# A nanobody against a Bosea DUF4326 domain-containing protein

Target: MSAPIRLQLSRRKGFDLQAVSQATNGLDAINVARPSILGNPFIVGTHGTRAECVRLFLAICDGLVPLTLGDGVFEAARAYPYVVEAQTRRLKGKNLACWCTRPKPGEADLCHAAVLLGWVNNDDVETRRAALLPICEAVR

Starting nanobody, numbered sequentially: QVQLQESGGGLVQAGGSLRLSCAVSGITFSIYYFYWYRQAPGKQRELVAIILSPNTTYYADSAKGRFTISRDNTKNTVYLQMDNLKPEDTAVYYCNAYLFRESYWGQGTQVTVSS

Modelled complex:
């Protein structure tokens, strides 16, 4: 069985995410870039560098205590682990797409979609930690 | 074996300062999130501060403006600088390391603020 991977969206004419996903490894794809409910709520430049925004995304997936955001935005961020959990069945086994540039060989994928891949495709804590460790090390 | 060892507690007069340290071994320090909690006699343990990275910190309302959490990845140590201490800050302070729903706790260090 093919392993789910992170795909890069394109604005080129004729780009078809499902066609690209099927050609790559035979899996369906889900676009998790904003404005999707699964998009990273932390914006590069506003909330930090790309690494800092991915670190914050890891923290809210992990259910960590909320950030300095106001109650309304804070409530949305606090709810995010439950959103991911409710979506797990839909996301599991699917390729996940975002606009982020693909990493070079050997480099961690600094993209919230890569975090979601590791999270939803690994049910137990140890395998999830192993899958996400390269990103954790890269954004430390 | 993972170990967290708090130090730097003690008796201080109101308005004074203390710096707590938490020395950490047995884990890859740089990827963990760290927390300071405190617990006064007869009260529930409460969150004081969180540090996700050197530049990403969060504070409980009771600590904002007075306490500063920091970390030194070269010394594998987390700090809590406590300024303008008040009698209500009297508690046992605990260091906590957290990643992926697993956490490790220190034994705590007593802070006593006299009026």
């Amino acid at each position: 069985m093919s392993a789910p991977i992170r795909l890069q969206l394109s604005r080129r004419k004729g780009f078809d995410l499902q066609a690209v996903s099927q050609a790559t490894n035979g899996l369906d794809a889900i676009n998790v870039a904003r404005p999707s409910i699964l998009g990273n709520p932390f914006i590069v430049g506003t909330h930090g560098t790309r690494a800092e925004c991915v670190r914050l995304f890891l923290a809210i997936c992990d259910g960590l205590v909320p950030l300095t955001l106001g109650d309304g935005v804070f409530e949305a961020a606090r709810a995010y682990p439950y959103v991911v959990e409710a979506q797990t069945r839909r996301l599991k086994g699917k390729n996940l797409a975002c606009w982020c540039t693909r990493p070079k060989p050997g480099e961690a994928d600094l993209c919230h979609a890569a975090v979601l891949l590791g999270w939803v495709n690994n049910d137990d804590v140890e395998t999830r930690r192993a899958a996400l460790l390269p990103i954790c090390e890269a954004v430390r | 074996q993972v170990q967290l060892q708090e130090s730097g507690g003690g008796l201080v007069q109101a308005g004074g300062s203390l710096r707590l340290s938490c020395a950490v071994s047995g884990i890859t320090f740089s990827i963990y999130y760290f927390y300071w909690y405190r617990q006064a006699p007869g009260k529930q343990r409460e969150l004081v501060a969180i540090i996700l990275s050197p530049n990403t910190t969060y504070y409980a309302d009771s600590a904002k403006g007075r306490f500063t959490i920091s970390r030194d990845n070269t010394k594998n140590t987390v700090y809590l600088q406590m300024d303008n201490l008040k009698p209500e800050d009297t508690a046992v302070y605990y260091c906590n390391a957290y990643l992926f729903r697993e956490s490790y706790w220190g034994q705590g260090t007593q802070v006593t603020v006299s009026s």

All structures and binding outcomes here come from computer prediction, and none has been measured.

## CDR1, CDR2 and the helix bearing target R55

The binder's I31 rests on target C136 and E137, while its L52 grazes target R55, L56, A59 and L64. Is the I31→Q/L52→R design a better binder than its parent, the starting sequence? No, it is predicted to be far poorer, and is set aside. No reliable binding pose emerges, perhaps because polar side chains suit these largely greasy spots badly.

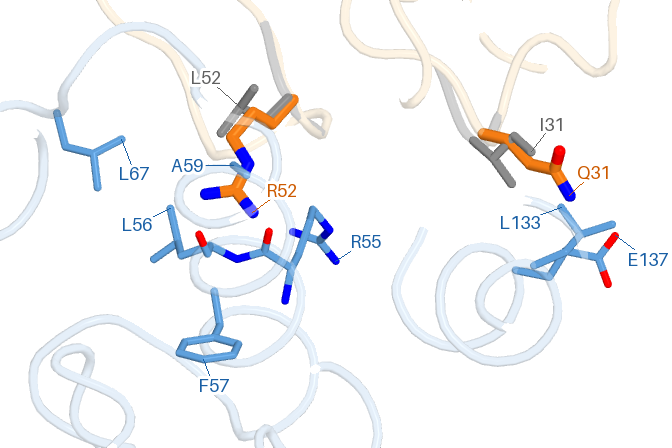
I31→Q/L52→R overlaid on the parent's pose near target R55, L56 and E137, with old side chains gray, new ones orange and target residues blue. Here and below, any dashes link polar atoms that lie close in one sampled model; some don't hold up in repeat predictions, and the text doesn't count them.

Binder S53 hydrogen-bonds to target R55, and binder Y98 touches target D62 and L64, bonding to the D62 backbone. How does S53→T/Y98→R change affinity? It probably raises it greatly, and this design becomes the parent. Both hydrogen bonds go, but T53 lies against target R55 and L56, R98 still touches L64, and binder Y32 and Y33 gain hydrogen bonds to R55. Threonine's extra methyl may seat the loops better, though neither substitution is tested alone.

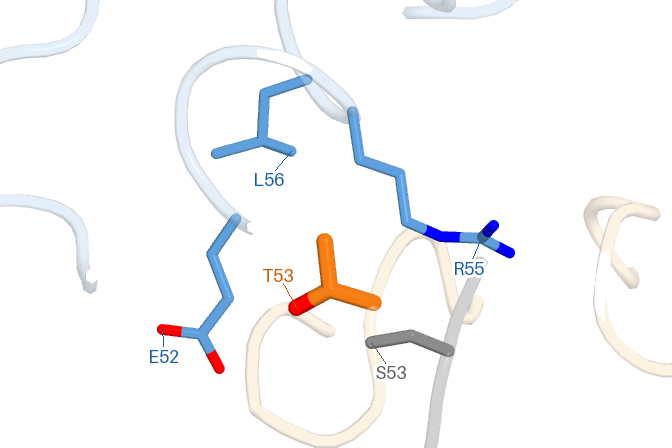
S53→T beside target E52, R55 and L56.

Binder I31 still meets target C136 and E137, and T53 meets R55 and L56. Would you expect I31→N/T53→G to loosen the hold? Yes, the modelled hold is much looser, so the parent stays. N31 keeps only C136, G53 has no lasting contact, and hydrogen bonds to target R55 and E52 vanish elsewhere. Removing two branched side chains likely leaves both loops less supported.

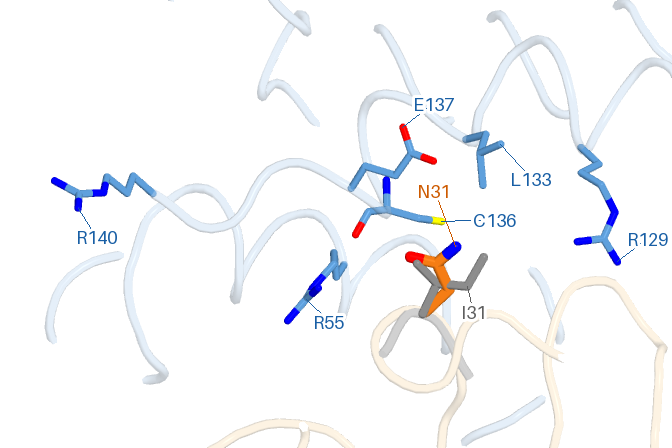
I31→N near target C136 and E137.

Binder Y32 and L52 bond to target R55 through their backbones, L52 also touches L56, and binder R98 touches L64. Does Y32→F/L52→E/R98→F weaken or strengthen the grip? It weakens the predicted grip sharply and is dropped. The model finds no convincing pose. Placing a charge against a target leucine is one plausible cause.

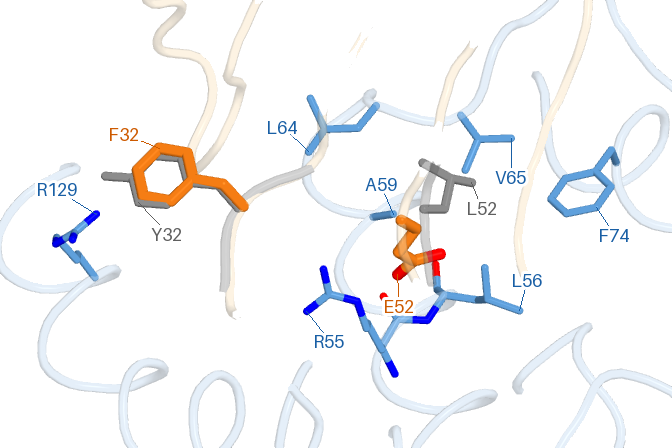
Y32→F and L52→E overlaid on the parent's pose near target R55, L56 and R129.

Binder I31 contacts target C136 and E137, Y35 bonds to the target's L64 backbone, and I50 touches P66 and L69. After I31→V/Y35→M/I50→L, is binding more or less avid? Much less avid, the prediction suggests, and the parent stands. V31 adds target L133, but M35 cannot supply tyrosine's hydroxyl and L50 loses L69. Binder Y32 and Y33 also lose their bonds to R55, which may outweigh the gains.

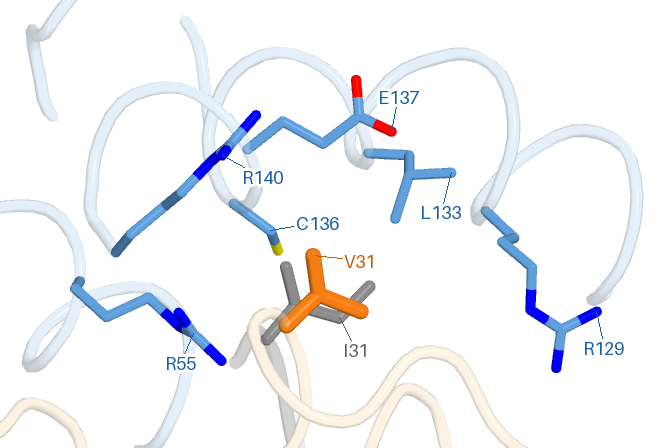
I31→V near target L133, C136 and E137.

Binder L99 only brushes target D62 and R129, while I31 sits on C136 and E137. Does I31→V/L99→M bind less well than the parent? Yes, far less well by prediction, so it is discarded. V31 again reaches target L133 and M99 reaches C136, yet binder Y32 and L52 lose their backbone bonds to R55. The new packing may pull the loops out of register.

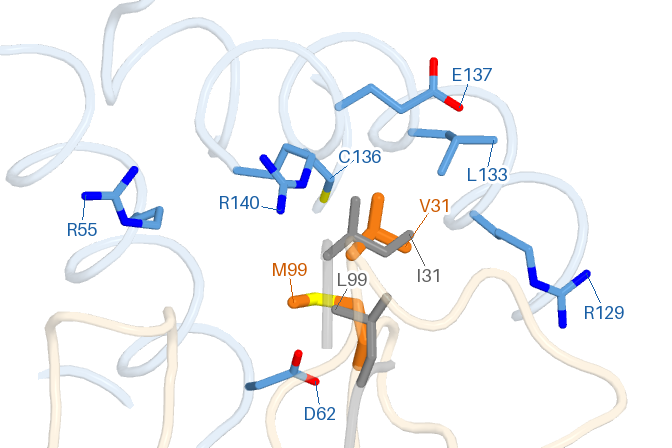
I31→V/L99→M near target D62, L133 and C136.

## CDR2 and the CDR3 contacts around target W119

Binder L52 meets target R55 and L56, Y58 lies on L69 and F74, and F100 nestles among W119, R129, L132 and C136. Is L52→Y/Y58→R/F100→Y a better binder? No, it is computed to be much poorer and is not kept. Y52 gains contacts and R58 forms a salt bridge with target D71, but Y100 leaves R129, L132 and C136 for V125 and R128. Its hydroxyl may fit that mostly nonpolar pocket poorly.

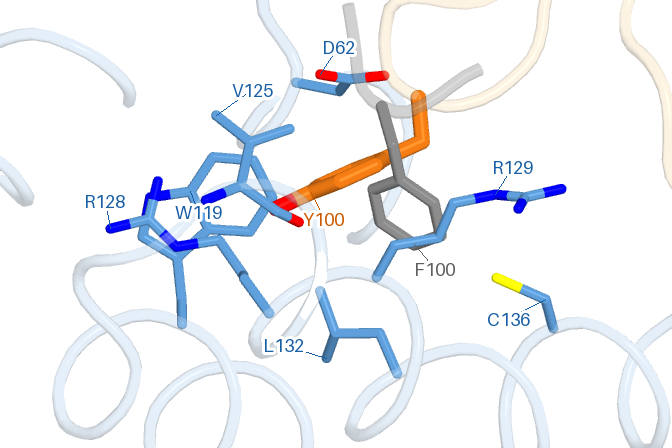
F100→Y among target W119, V125, R128 and L132.

Binder S30 contacts target R55 and R140, L52 contacts R55 and L56, and R101 touches V125 near the like-charged R128. How does S30→K/L52→E/R101→T change affinity? It probably lowers it steeply, leaving the parent in place. No dependable pose appears, as with the earlier design carrying E52. Lysine near target R140 could add repulsion.

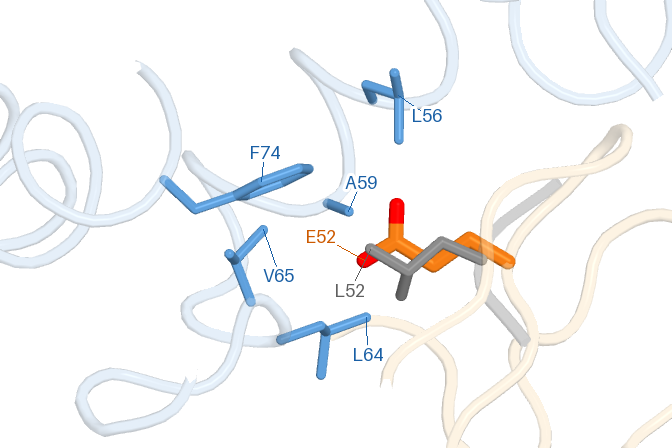
L52→E overlaid on the parent's pose near target L56, V65 and F74.

Binder F100 fills the pocket at target W119, and R101 lies on V125. Would you expect F100→L/R101→V to loosen the hold? Yes, the predicted hold loosens, and the parent is retained. V101 keeps target V125 and adds a backbone bond to D62, but L100 no longer reaches W119. Leucine may be too small to replace the ring.

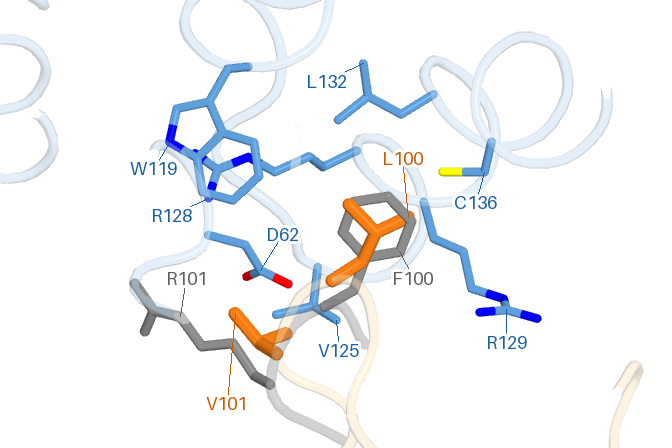
F100→L/R101→V near target D62, W119 and V125.

Binder Y58 covers target L69 and F74, and R98 touches L64. Does Y58→L/R98→Y weaken or strengthen the grip? It weakens it in the model, so neither substitution carries forward. Both new residues keep the same partners, so their own contacts do not explain the result. Elsewhere, bonds to target R55 shift from binder Y32 and L52 to I31 and Y33.

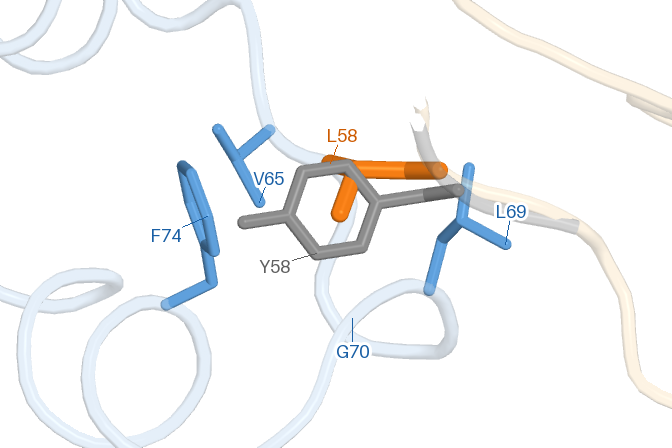
Y58→L beside target L69 and F74.

Binder T56 touches target L56 and F74, while F100 spans W119 to C136. After T56→W/F100→V, is binding more or less avid? Less avid, according to the prediction, and the parent remains. W56 additionally reaches target F42 and H47, but binder Y58 loses F74 and V100 loses C136. The tryptophan may crowd its neighbor while valine underfills the pocket.

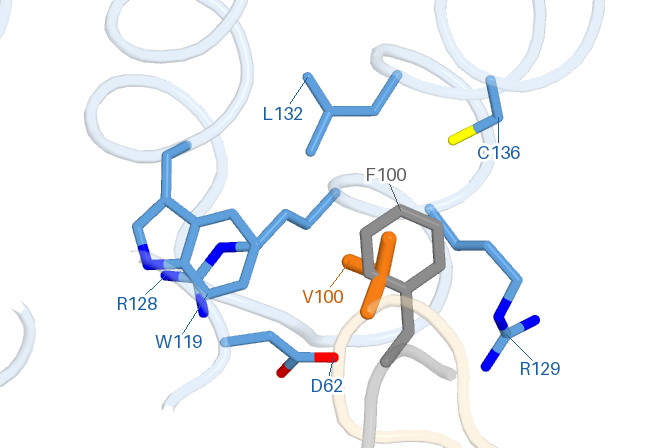
F100→V near target W119, L132 and C136.

## The edges of the interface

Binder T28 and F34 make no stable target contact, and R101 touches V125 close to the target's R128. Does T28→D/F34→Y/R101→Y bind less well? No, it is predicted to bind better and becomes the parent. D28 forms a salt bridge with target R140, despite nearby E137, and binder S30 gains a hydrogen bond to R140. Y34 stays out of contact, while Y101 spreads over target V125, E126 and R129. The new charge pair and the removal of repulsion could both help.

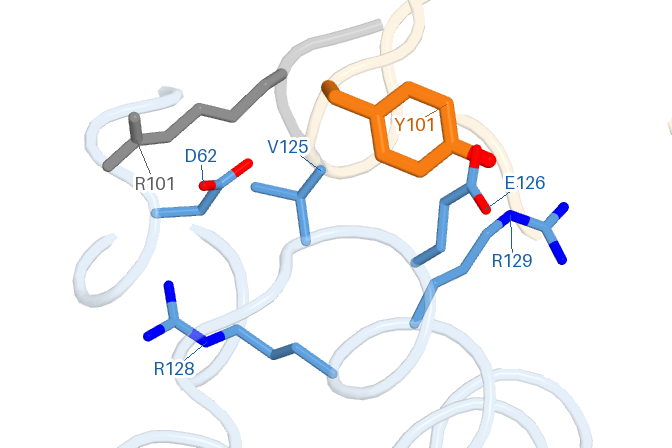
R101→Y beside target V125, E126, R128 and R129.

In this parent, binder Y58 rests on target F74, and Y59 skims L69. Is Y58→R/Y59→N a better binder? Yes, it is modelled as better and takes over as the parent. R58 lies along target L69 and F74 and pairs with D71, while N59 remains peripheral. Arginine plausibly offers both packing and a complementary charge, so its earlier setback may have come from the accompanying substitutions at 52 and 100.

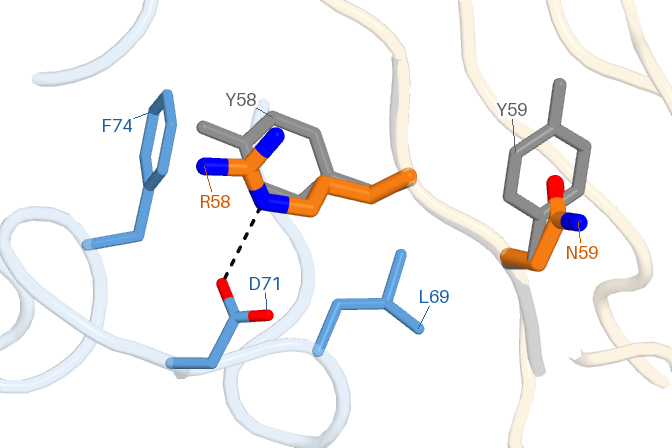
Y58→R/Y59→N near target L69, D71 and F74.

## CDR3 and its surroundings

Binder L99 lightly touches target D62, R129 and C136, and Y101 rests on V125. How does L99→N/Y101→R change affinity? It probably lowers it greatly, and the parent is kept. No trustworthy pose results. Earlier parents bound in the model with R101, which casts suspicion on N99, though returning a positive charge near target R128 may contribute.

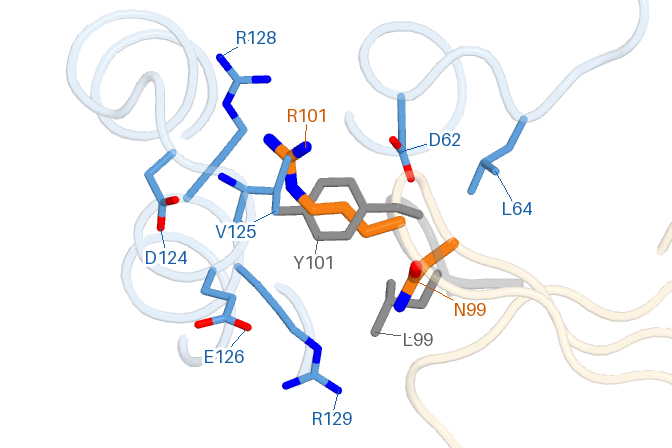
L99→N/Y101→R overlaid on the parent's pose near target D62, V125 and R128.

Starting from those same contacts, would you expect L99→G/Y101→Q to loosen the hold? Yes, the computed hold is far looser, and the design is dropped. Again the model cannot place the binder with confidence. Leucine may shape CDR3 despite its slight contact, although the loss of Y101 clouds that reading.

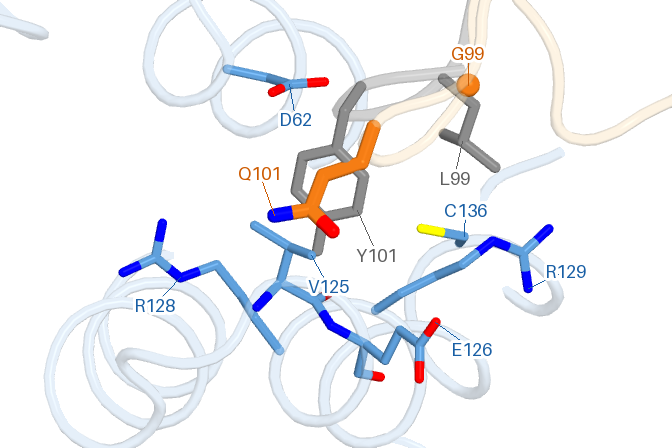
L99→G/Y101→Q overlaid on the parent's pose near target D62, V125 and R129.

Binder I50 grazes the target loop from L64 to L69, and F100 occupies the W119 pocket. Does I50→S/F100→W weaken or strengthen the grip? It weakens the predicted grip greatly, so the parent stays. S50 loses contact, while W100 keeps all of phenylalanine's partners and also presses on target D62. The larger ring may strain the fit, or serine may leave a gap.

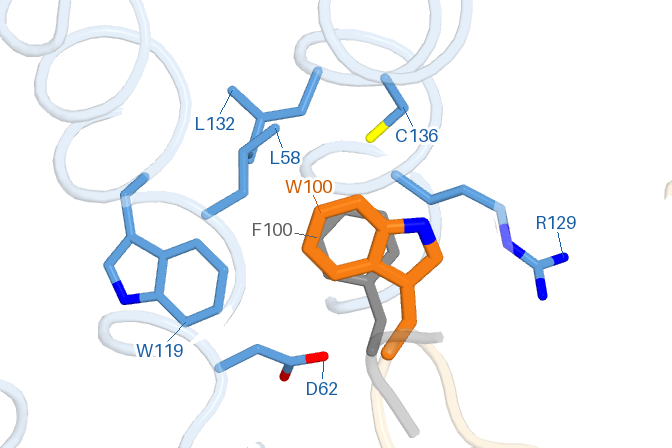
F100→W among target D62, W119, L132 and C136.

## What the target wants

The best design carries T28→D/F34→Y/S53→T/Y58→R/Y59→N/Y98→R/R101→Y and is predicted to bind far better than the start, with a confidently modelled interface.

Its sequence: QVQLQESGGGLVQAGGSLRLSCAVSGIDFSIYYYYWYRQAPGKQRELVAIILTPNTTRNADSAKGRFTISRDNTKNTVYLQMDNLKPEDTAVYYCNARLFYESYWGQGTQVTVSS

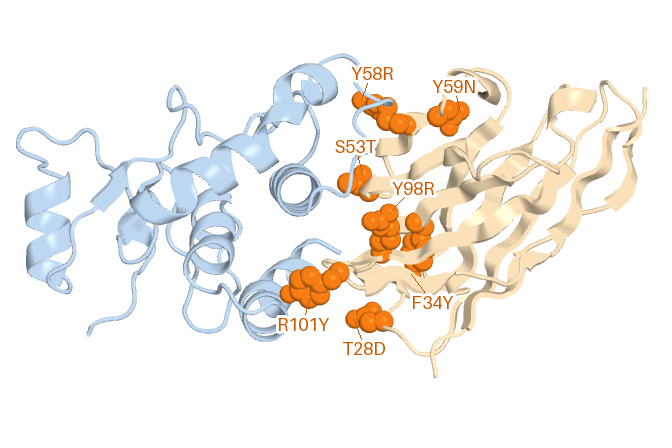
The whole final complex, with the target pale blue, the binder pale orange and side chains that differ from the start as orange spheres.

The predictions favor a nonpolar core: binder F100 against target W119, L132 and C136, I31 against C136, and L52 and T53 against L56. They also favor keeping hydrogen bonds from binder S30, Y32, Y33 and L52 to target R55, from Y35 to L64, and from F100's backbone to D62. Around the edge they favor complementary charges, with binder D28, R58 and E102 facing target R140, D71 and R129, plus a neutral aromatic at 101.

They disfavor charge at binder position 52, a smaller, larger or more polar residue at 100, and replacing I31, I50 or L99. Every design combines substitutions, so these preferences are inferences, but added contacts repeatedly fail to improve predicted binding when established ones are lost.